The target was an anti-sigma factor antagonist from Leptospira: MSGKERVVISLNYEVLNGDHENLRAFLNSHLEGSPSLVVLDLQEVQVLTSIALGALVAFANRLRSQGTRLETVNVSPKLLEIIKIVSLDQTLGIR

The starting binder was an antibody Fv: VH: QVQLVQSGAEVKKPGSSVKVSCKASGYTSDFHVDSWVRQAPGQGLEYLGYIFEALGRINYNDKFKGRVTITADKSTSTAYMELSSLRSEDTAVYYCARFDQDEDLGHFAVWGQGTMVTVSS VL: DVVMTQSPLSLPVTLGQPASISCRSSQSLVGVGGVILLYWFQQRPGQSPRRLIYKGSNRSSGVPDRFSGSGSGTDFTLKISRVEAEDVGVYYCMQTYETPHTFGQGTKLEIK

Modelled complex:
Amino acid sequence: MSGKERVVISLNYEVLNGDHENLRAFLNSHLEGSPSLVVLDLQEVQVLTSIALGALVAFANRLRSQGTRLETVNVSPKLLEIIKIVSLDQTLGIR
Amino acid sequence: QVQLVQSGAEVKKPGSSVKVSCKASGYTSDFHVDSWVRQAPGQGLEYLGYIFEALGRINYNDKFKGRVTITADKSTSTAYMELSSLRSEDTAVYYCARFDQDEDLGHFAVWGQGTMVTVSS
Amino acid sequence: DVVMTQSPLSLPVTLGQPASISCRSSQSLVGVGGVILLYWFQQRPGQSPRRLIYKGSNRSSGVPDRFSGSGSGTDFTLKISRVEAEDVGVYYCMQTYETPHTFGQGTKLEIK
């Protein structure tokens, strides 16, 4: 039996620039259905704080430890440069 | 205006270690990556590795595996590169360079003045 | 490791004339969304490197518009439309597509 197909998490500055614990809770709330694939959508985001990026990496590591696939889509050229410089593109499943 | 100021020139004997500091002054965001690059006399640029202190991420060029250690001290805004088991071919100018998320301070936009390390017996 | 190959390695140019420097990578430097992870640096005699071009074609702040970067895939070019005396130095391309980041060998630009 396949699990839940996929969940899309749309990120914006309201969520990303908010309190760190609220961001973590927001991300984790999308896992209640035990999805097999999580998709982070960054279409509305051009920059990240180090706190926000850290939360996304921690989330990615959690998903990997649970065997859940992660993809991150609609990443701006500016964010991709940052992500590639520190070799986080595989961690975040950049597509 | 960010500036990177490196520690002074050093003369070392083969088999010893050197630790070069790179202090940031002026405006800097909490989102920065410090990279290290060296240049032997008359030669090109060679990448050593980076530290992204905010996430605890460190990467080394495998060419220097086991000899390079990169660290940072957030409280003093200072990054460090230590090279051990020095050889004469490690004689070079060592540069730090910073990525900052600000577009004008993006990847390798800001460089330190360089630190000459001379390894001789 | 990605190999970056520059041509020419030595470039004597008459003042006021154009100059062109080629950089070739051993693999594509085009990332997701078409981002080009290729950079150009200038190192004047006795100075630290200075970033001229980022992401293939974008000039850094304070870089004169006589400098331009172009190319995609594995072939990239830095052009100087009219060489000035202050342009003397060594020019490097660099990739950040994967670690370790790697540089070309450098192109030494001299006034003839």

The site on the target comprised helical residues from S50 to V57 and from P77 to L88, together with loop residues V47 to T49, S87, I94 and R95. Numbering is sequential along each chain. All structures were modeled, so every effect on binding is a prediction rather than a measurement.

The first step combined heavy-chain F99V with light-chain H101T. The phenylalanine had rested on target I82 and I85, while the histidine touched I85 and hydrogen-bonded to its backbone. Carrying both mutations, the binder was predicted to attach about as firmly, and the starting design remained the baseline. The valine kept target I85, and the threonine made no lasting contact. New contacts, from heavy-chain H107 to target E81 and light-chain T96 to target I85, may have compensated.

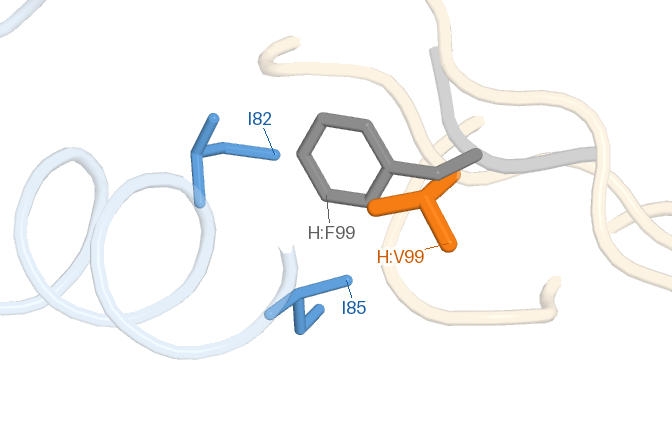
Heavy-chain F99V, with the old side chain in gray, the new one in orange and target I82 and I85 in blue. Each close-up shows one of several predicted models, with close polar atoms joined by dashes; the text follows the consensus of the predictions, so the two can differ.

Next came heavy-chain F31I and F99Y. F31 had lain against target T49, S50, L53 and I82, and F99 against target I82 and I85. The variant was a keeper, predicted to bind better, and became the baseline. The isoleucine gave up target L53, the tyrosine added E81, and heavy-chain D30 engaged target S50 more fully. A hydroxyl-bearing ring plausibly suited this border between nonpolar and charged surface, though neither mutation could be credited alone.

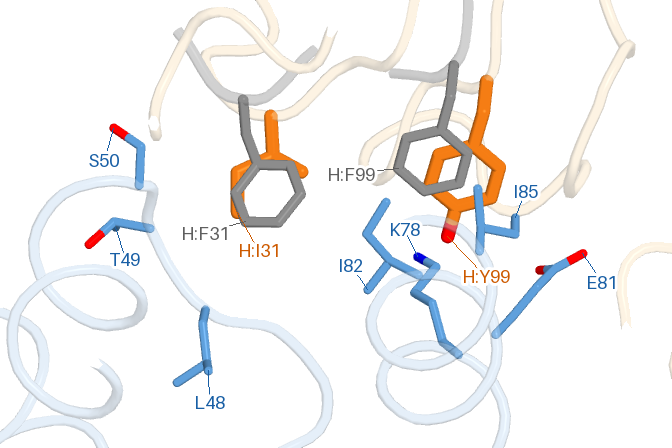
Heavy-chain F31I and F99Y among target T49, S50, E81, I82 and I85.

The third step paired heavy-chain I31L and R57Y. The isoleucine had touched target T49, S50 and I82; the arginine had hydrogen-bonded to the backbone of target V86 and S87 and leaned on L88. The pair probably left the binder holding far less tightly, according to the prediction. The leucine shifted from target I82 toward L48 and L53, the tyrosine kept only L88, and heavy-chain Y50 lost its bond to target V86. Losing those backbone bonds was a likely cause, although the leucine may have contributed.

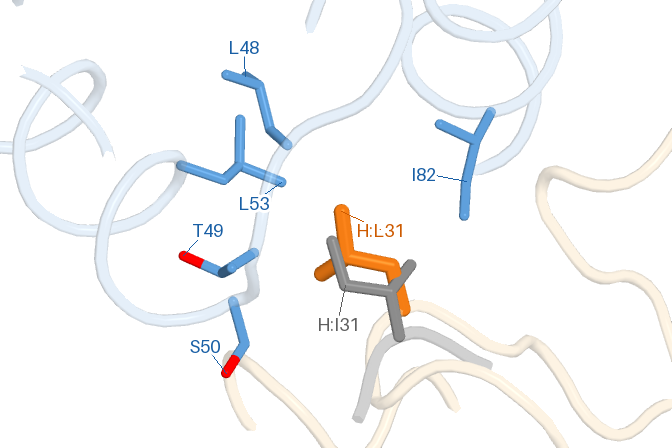
Heavy-chain I31L beside target L48, T49, S50, L53 and I82.

Light-chain K55S, in CDR-L2, replaced a lysine that formed a salt bridge with target E81. In this binder, the mutation hardly altered predicted binding and was not kept. The serine only grazed the glutamate. The salt bridge seemed to be worth little, as often happens when water competes for the charges.

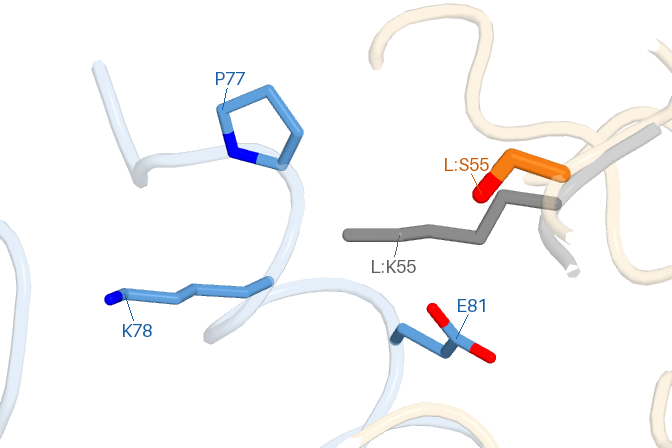
Light-chain K55S near target P77, K78 and E81.

Heavy-chain D30Q and R57M followed. The aspartate had hydrogen-bonded to the side chain and backbone of target S50, and the arginine to the backbone of target V86 and S87. The computed binding call for the pair was a large loss. The model could not place the binder reliably, so there were no new contacts to interpret. Disturbing polar anchors on separate parts of the site might have been responsible, but their shares could not be separated.

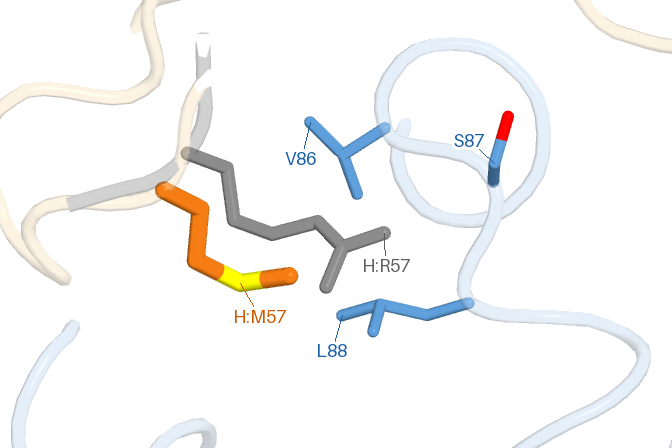
Heavy-chain R57M with target V86, S87 and L88.

Heavy-chain Q101S changed a CDR-H3 glutamine that touched target V47, bonded to the backbone of L48 and used its own backbone to bond to K78. For this mutation, the predicted verdict was roughly neutral, and the baseline stood. The serine merely brushed target K78, suggesting that the glutamine's contacts were dispensable.

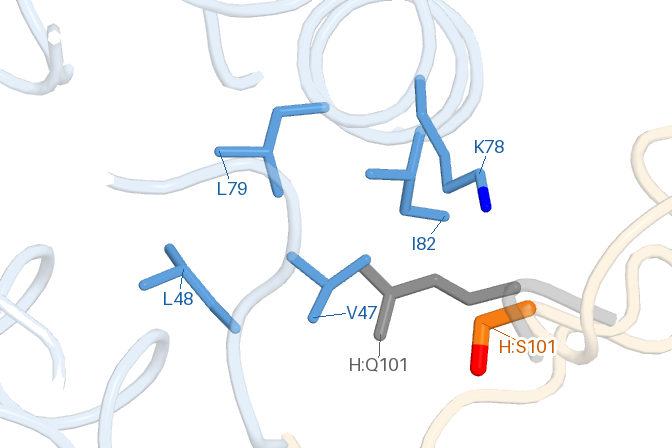
Heavy-chain Q101S with target V47, L48, K78, L79 and I82.

The seventh step was heavy-chain R57G alone, at the CDR-H2 arginine that spanned target V86, S87 and L88. Carrying the glycine, the binder was expected to attach far less firmly. The position no longer held the target, and light-chain H101 lost its packing against target I85. This isolated the arginine's importance, probably as a long donor to backbone carbonyls, though glycine may also have loosened the loop.

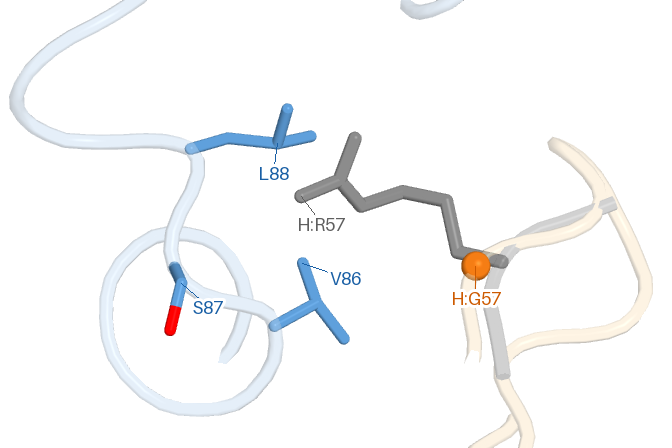
Heavy-chain R57G opposite target V86, S87 and L88.

Light-chain V32T altered a CDR-L1 valine that sat against target I94 and R95. This variant was predicted to bind better and was kept as the new baseline. The threonine preserved those contacts, reached target L80 and hydrogen-bonded to the backbone of R95. Being nearly valine's shape, it could apparently offer a hydroxyl to the target's terminal loop without sacrificing fit.

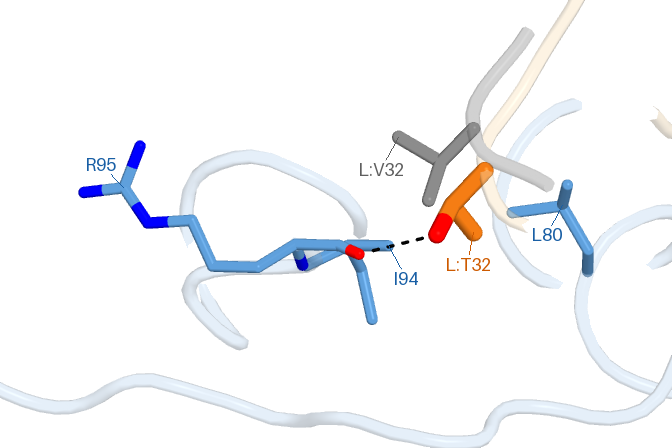
Light-chain V32T beside target L80, I94 and R95.

Heavy-chain R57K returned to the arginine that bonded to the backbone of target V86 and S87. In the model, it probably left the binder holding about as tightly, and arginine stayed. The lysine retained the bond to target V86 and lay against V86 and L88. A long, positively charged donor therefore seemed sufficient, a combination that tyrosine, methionine and glycine had all lacked.

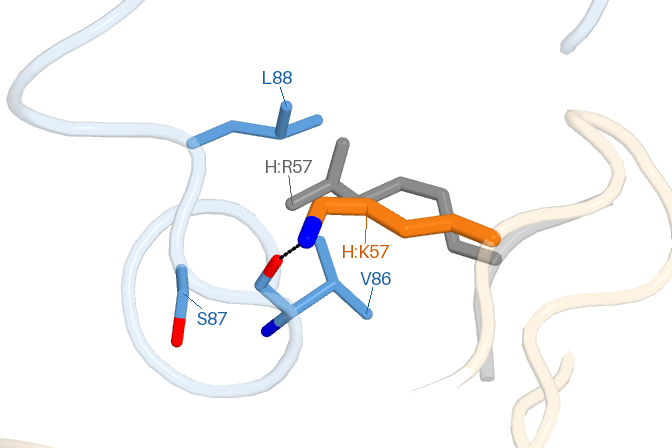
Heavy-chain R57K alongside target V86, S87 and L88.

The tenth step, heavy-chain Y99N, exchanged the CDR-H3 ring that covered target E81, I82 and I85. In this binder, it sharply reduced predicted binding. The asparagine only skimmed those residues, and light-chain T32 and V35 lost contacts too. Since phenylalanine, tyrosine and, in a paired mutation, valine had been tolerated, the position appeared to need nonpolar surface against the target's isoleucines.

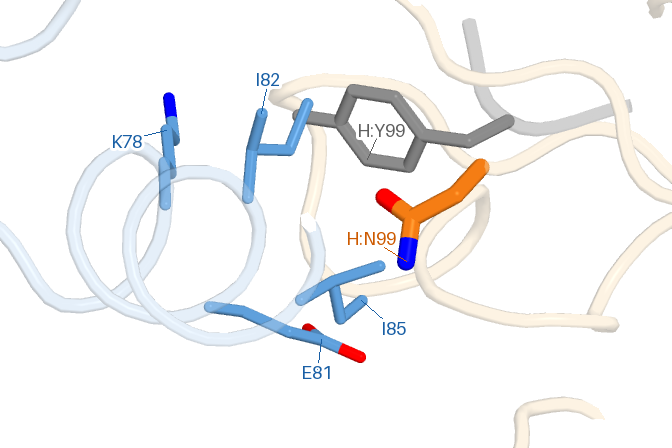
Heavy-chain Y99N with target K78, E81, I82 and I85.

Heavy-chain E103Q neutralized a CDR-H3 glutamate in glancing contact with target K78. The computed call was essentially no change, and the baseline was retained. The glutamine found no stable partner, consistent with a peripheral charge that had contributed little.

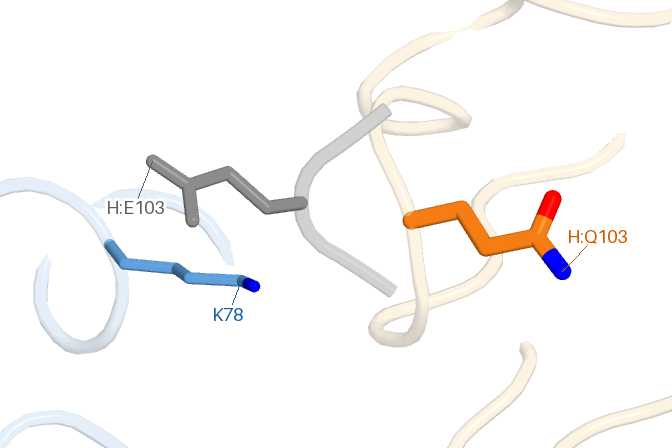
Heavy-chain E103Q near target K78.

Heavy-chain Y50E replaced a CDR-H2 tyrosine that pressed on target V86 and hydrogen-bonded to its backbone. Here the predicted verdict was strongly unfavorable. The glutamate scarcely reached target I85 and S87, and heavy-chain R57 lost its own bond to target V86, although bonds to target T91 and S87 appeared elsewhere. A carboxylate can neither cover a valine as a ring does nor donate to a carbonyl, which likely explained the loss.

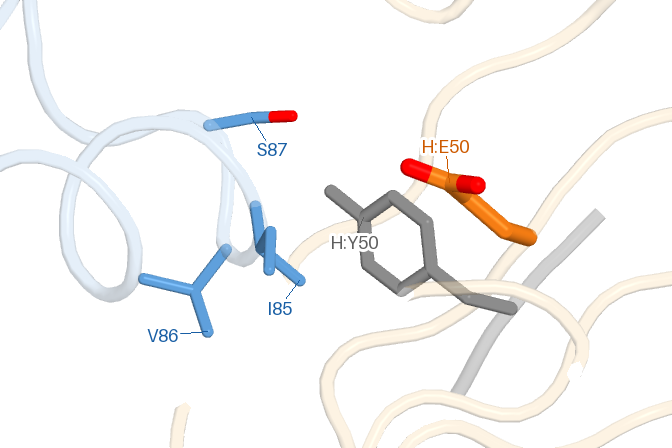
Heavy-chain Y50E beside target I85, V86 and S87.

Light-chain H101F changed the CDR-L3 histidine that touched target I85 and bonded to its backbone. With this mutation, the binder was predicted to attach much less firmly. The phenylalanine still met target I85 but made no hydrogen bond, while heavy-chain V33 and light-chain T32 lost contacts. Threonine had also forfeited that bond in the first step's pair without evident cost, so the larger ring disturbing the fit was the likelier explanation.

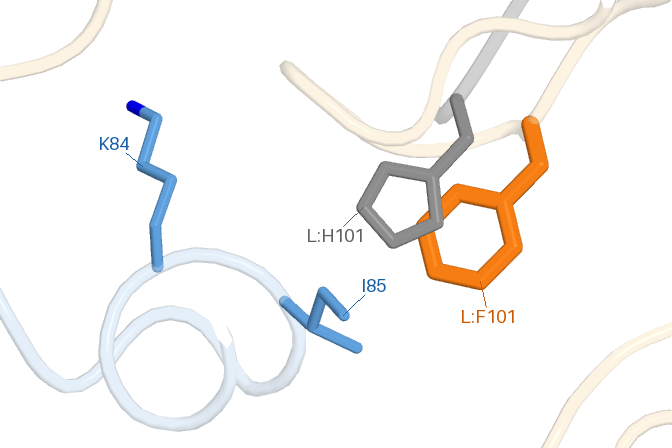
Light-chain H101F next to target K84 and I85.

The next step joined heavy-chain V33Q with light-chain T99W. The valine had contacted target I85 and V86, and the threonine had hydrogen-bonded to target S87. The variant was one to drop, with far worse predicted binding. No dependable bound arrangement emerged, so contacts could not explain the result. A polar amide against nonpolar residues, or a bulky indole in a threonine's space, could each have been at fault.

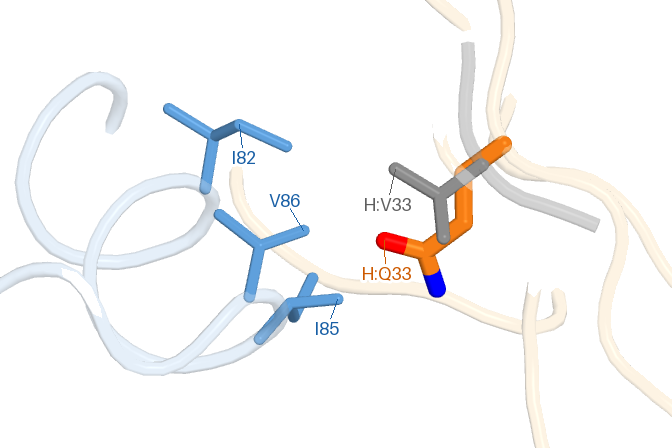
Heavy-chain V33Q, laid onto the earlier design's pose, with target I82, I85 and V86.

Heavy-chain Q101F revisited the glutamine that contacted target V47, L48 and K78. By the prediction, it probably left the binder holding much less tightly. The ring settled on target I82 instead, while light-chain T32 lost target L80 and light-chain T99 lost its bond to target S87. Because serine had been tolerated, the trouble seemed to be a bulky nonpolar group shifting the interface.

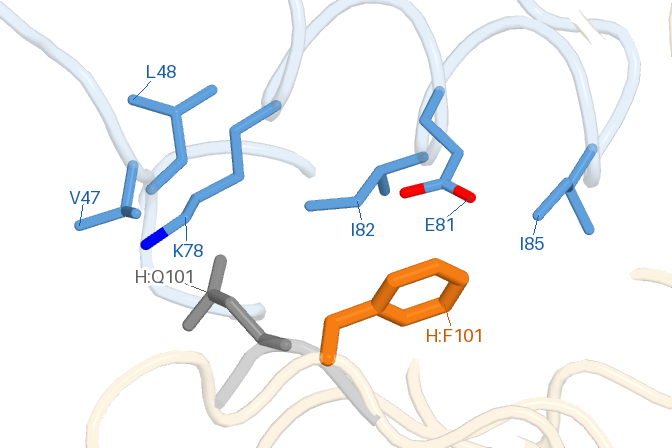
Heavy-chain Q101F among target V47, L48, K78, E81, I82 and I85.

Heavy-chain H107A shortened a CDR-H3 residue that rested on target I85. In this binder, the mutation boosted predicted binding and was carried forward. The alanine touched both target E81 and I85, and light-chain T96 gained contact with target I85, although light-chain K55 lost its salt bridge. The smaller side chain may have let the surrounding loops close more snugly on the helix.

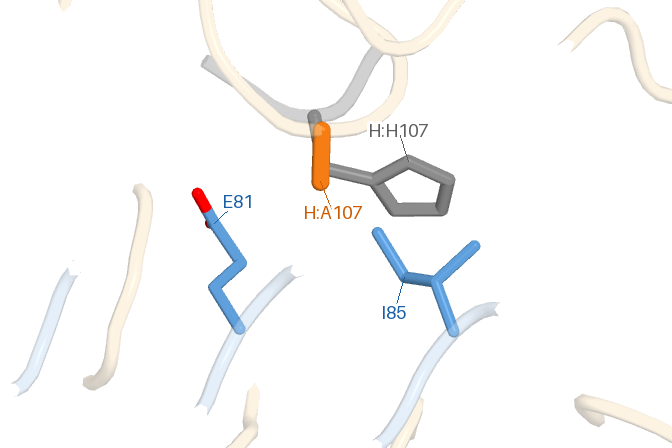
Heavy-chain H107A beside target E81 and I85.

The best design overall carried heavy-chain F31I, F99Y and H107A with light-chain V32T. It had a confidently modeled interface and was predicted to bind far better than the start: VH: QVQLVQSGAEVKKPGSSVKVSCKASGYTSDIHVDSWVRQAPGQGLEYLGYIFEALGRINYNDKFKGRVTITADKSTSTAYMELSSLRSEDTAVYYCARYDQDEDLGAFAVWGQGTMVTVSS VL: DVVMTQSPLSLPVTLGQPASISCRSSQSLVGTGGVILLYWFQQRPGQSPRRLIYKGSNRSSGVPDRFSGSGSGTDFTLKISRVEAEDVGVYYCMQTYETPHTFGQGTKLEIK

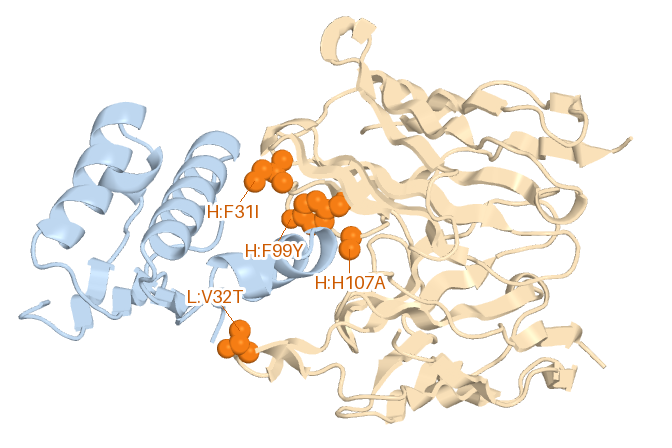
The whole final complex, with the target in pale blue, the binder in pale orange and the side chains that differ from the start as orange spheres.

Against this target, the predictions favored nonpolar cover over I82, I85 and V86, bordered by hydrogen bonds to the target's backbone. On the heavy chain, that meant tyrosine at 50, arginine or lysine at 57, a small residue such as alanine at 107, and a largely nonpolar side chain at 99, best as tyrosine together with isoleucine at 31. On the light chain, they favored threonine at 32, bonding to the backbone of target R95. Heavy-chain D30 and V33 and light-chain T99 looked worth preserving, though each had been changed only in a pair.

The salt bridge from light-chain K55 and the charge on heavy-chain E103 appeared optional. The changes to avoid, by these predictions, were removing the long cationic donor at heavy-chain 57, placing an acid at heavy-chain 50 or a short polar residue at heavy-chain 99, and putting a phenyl ring at position 101 of either chain.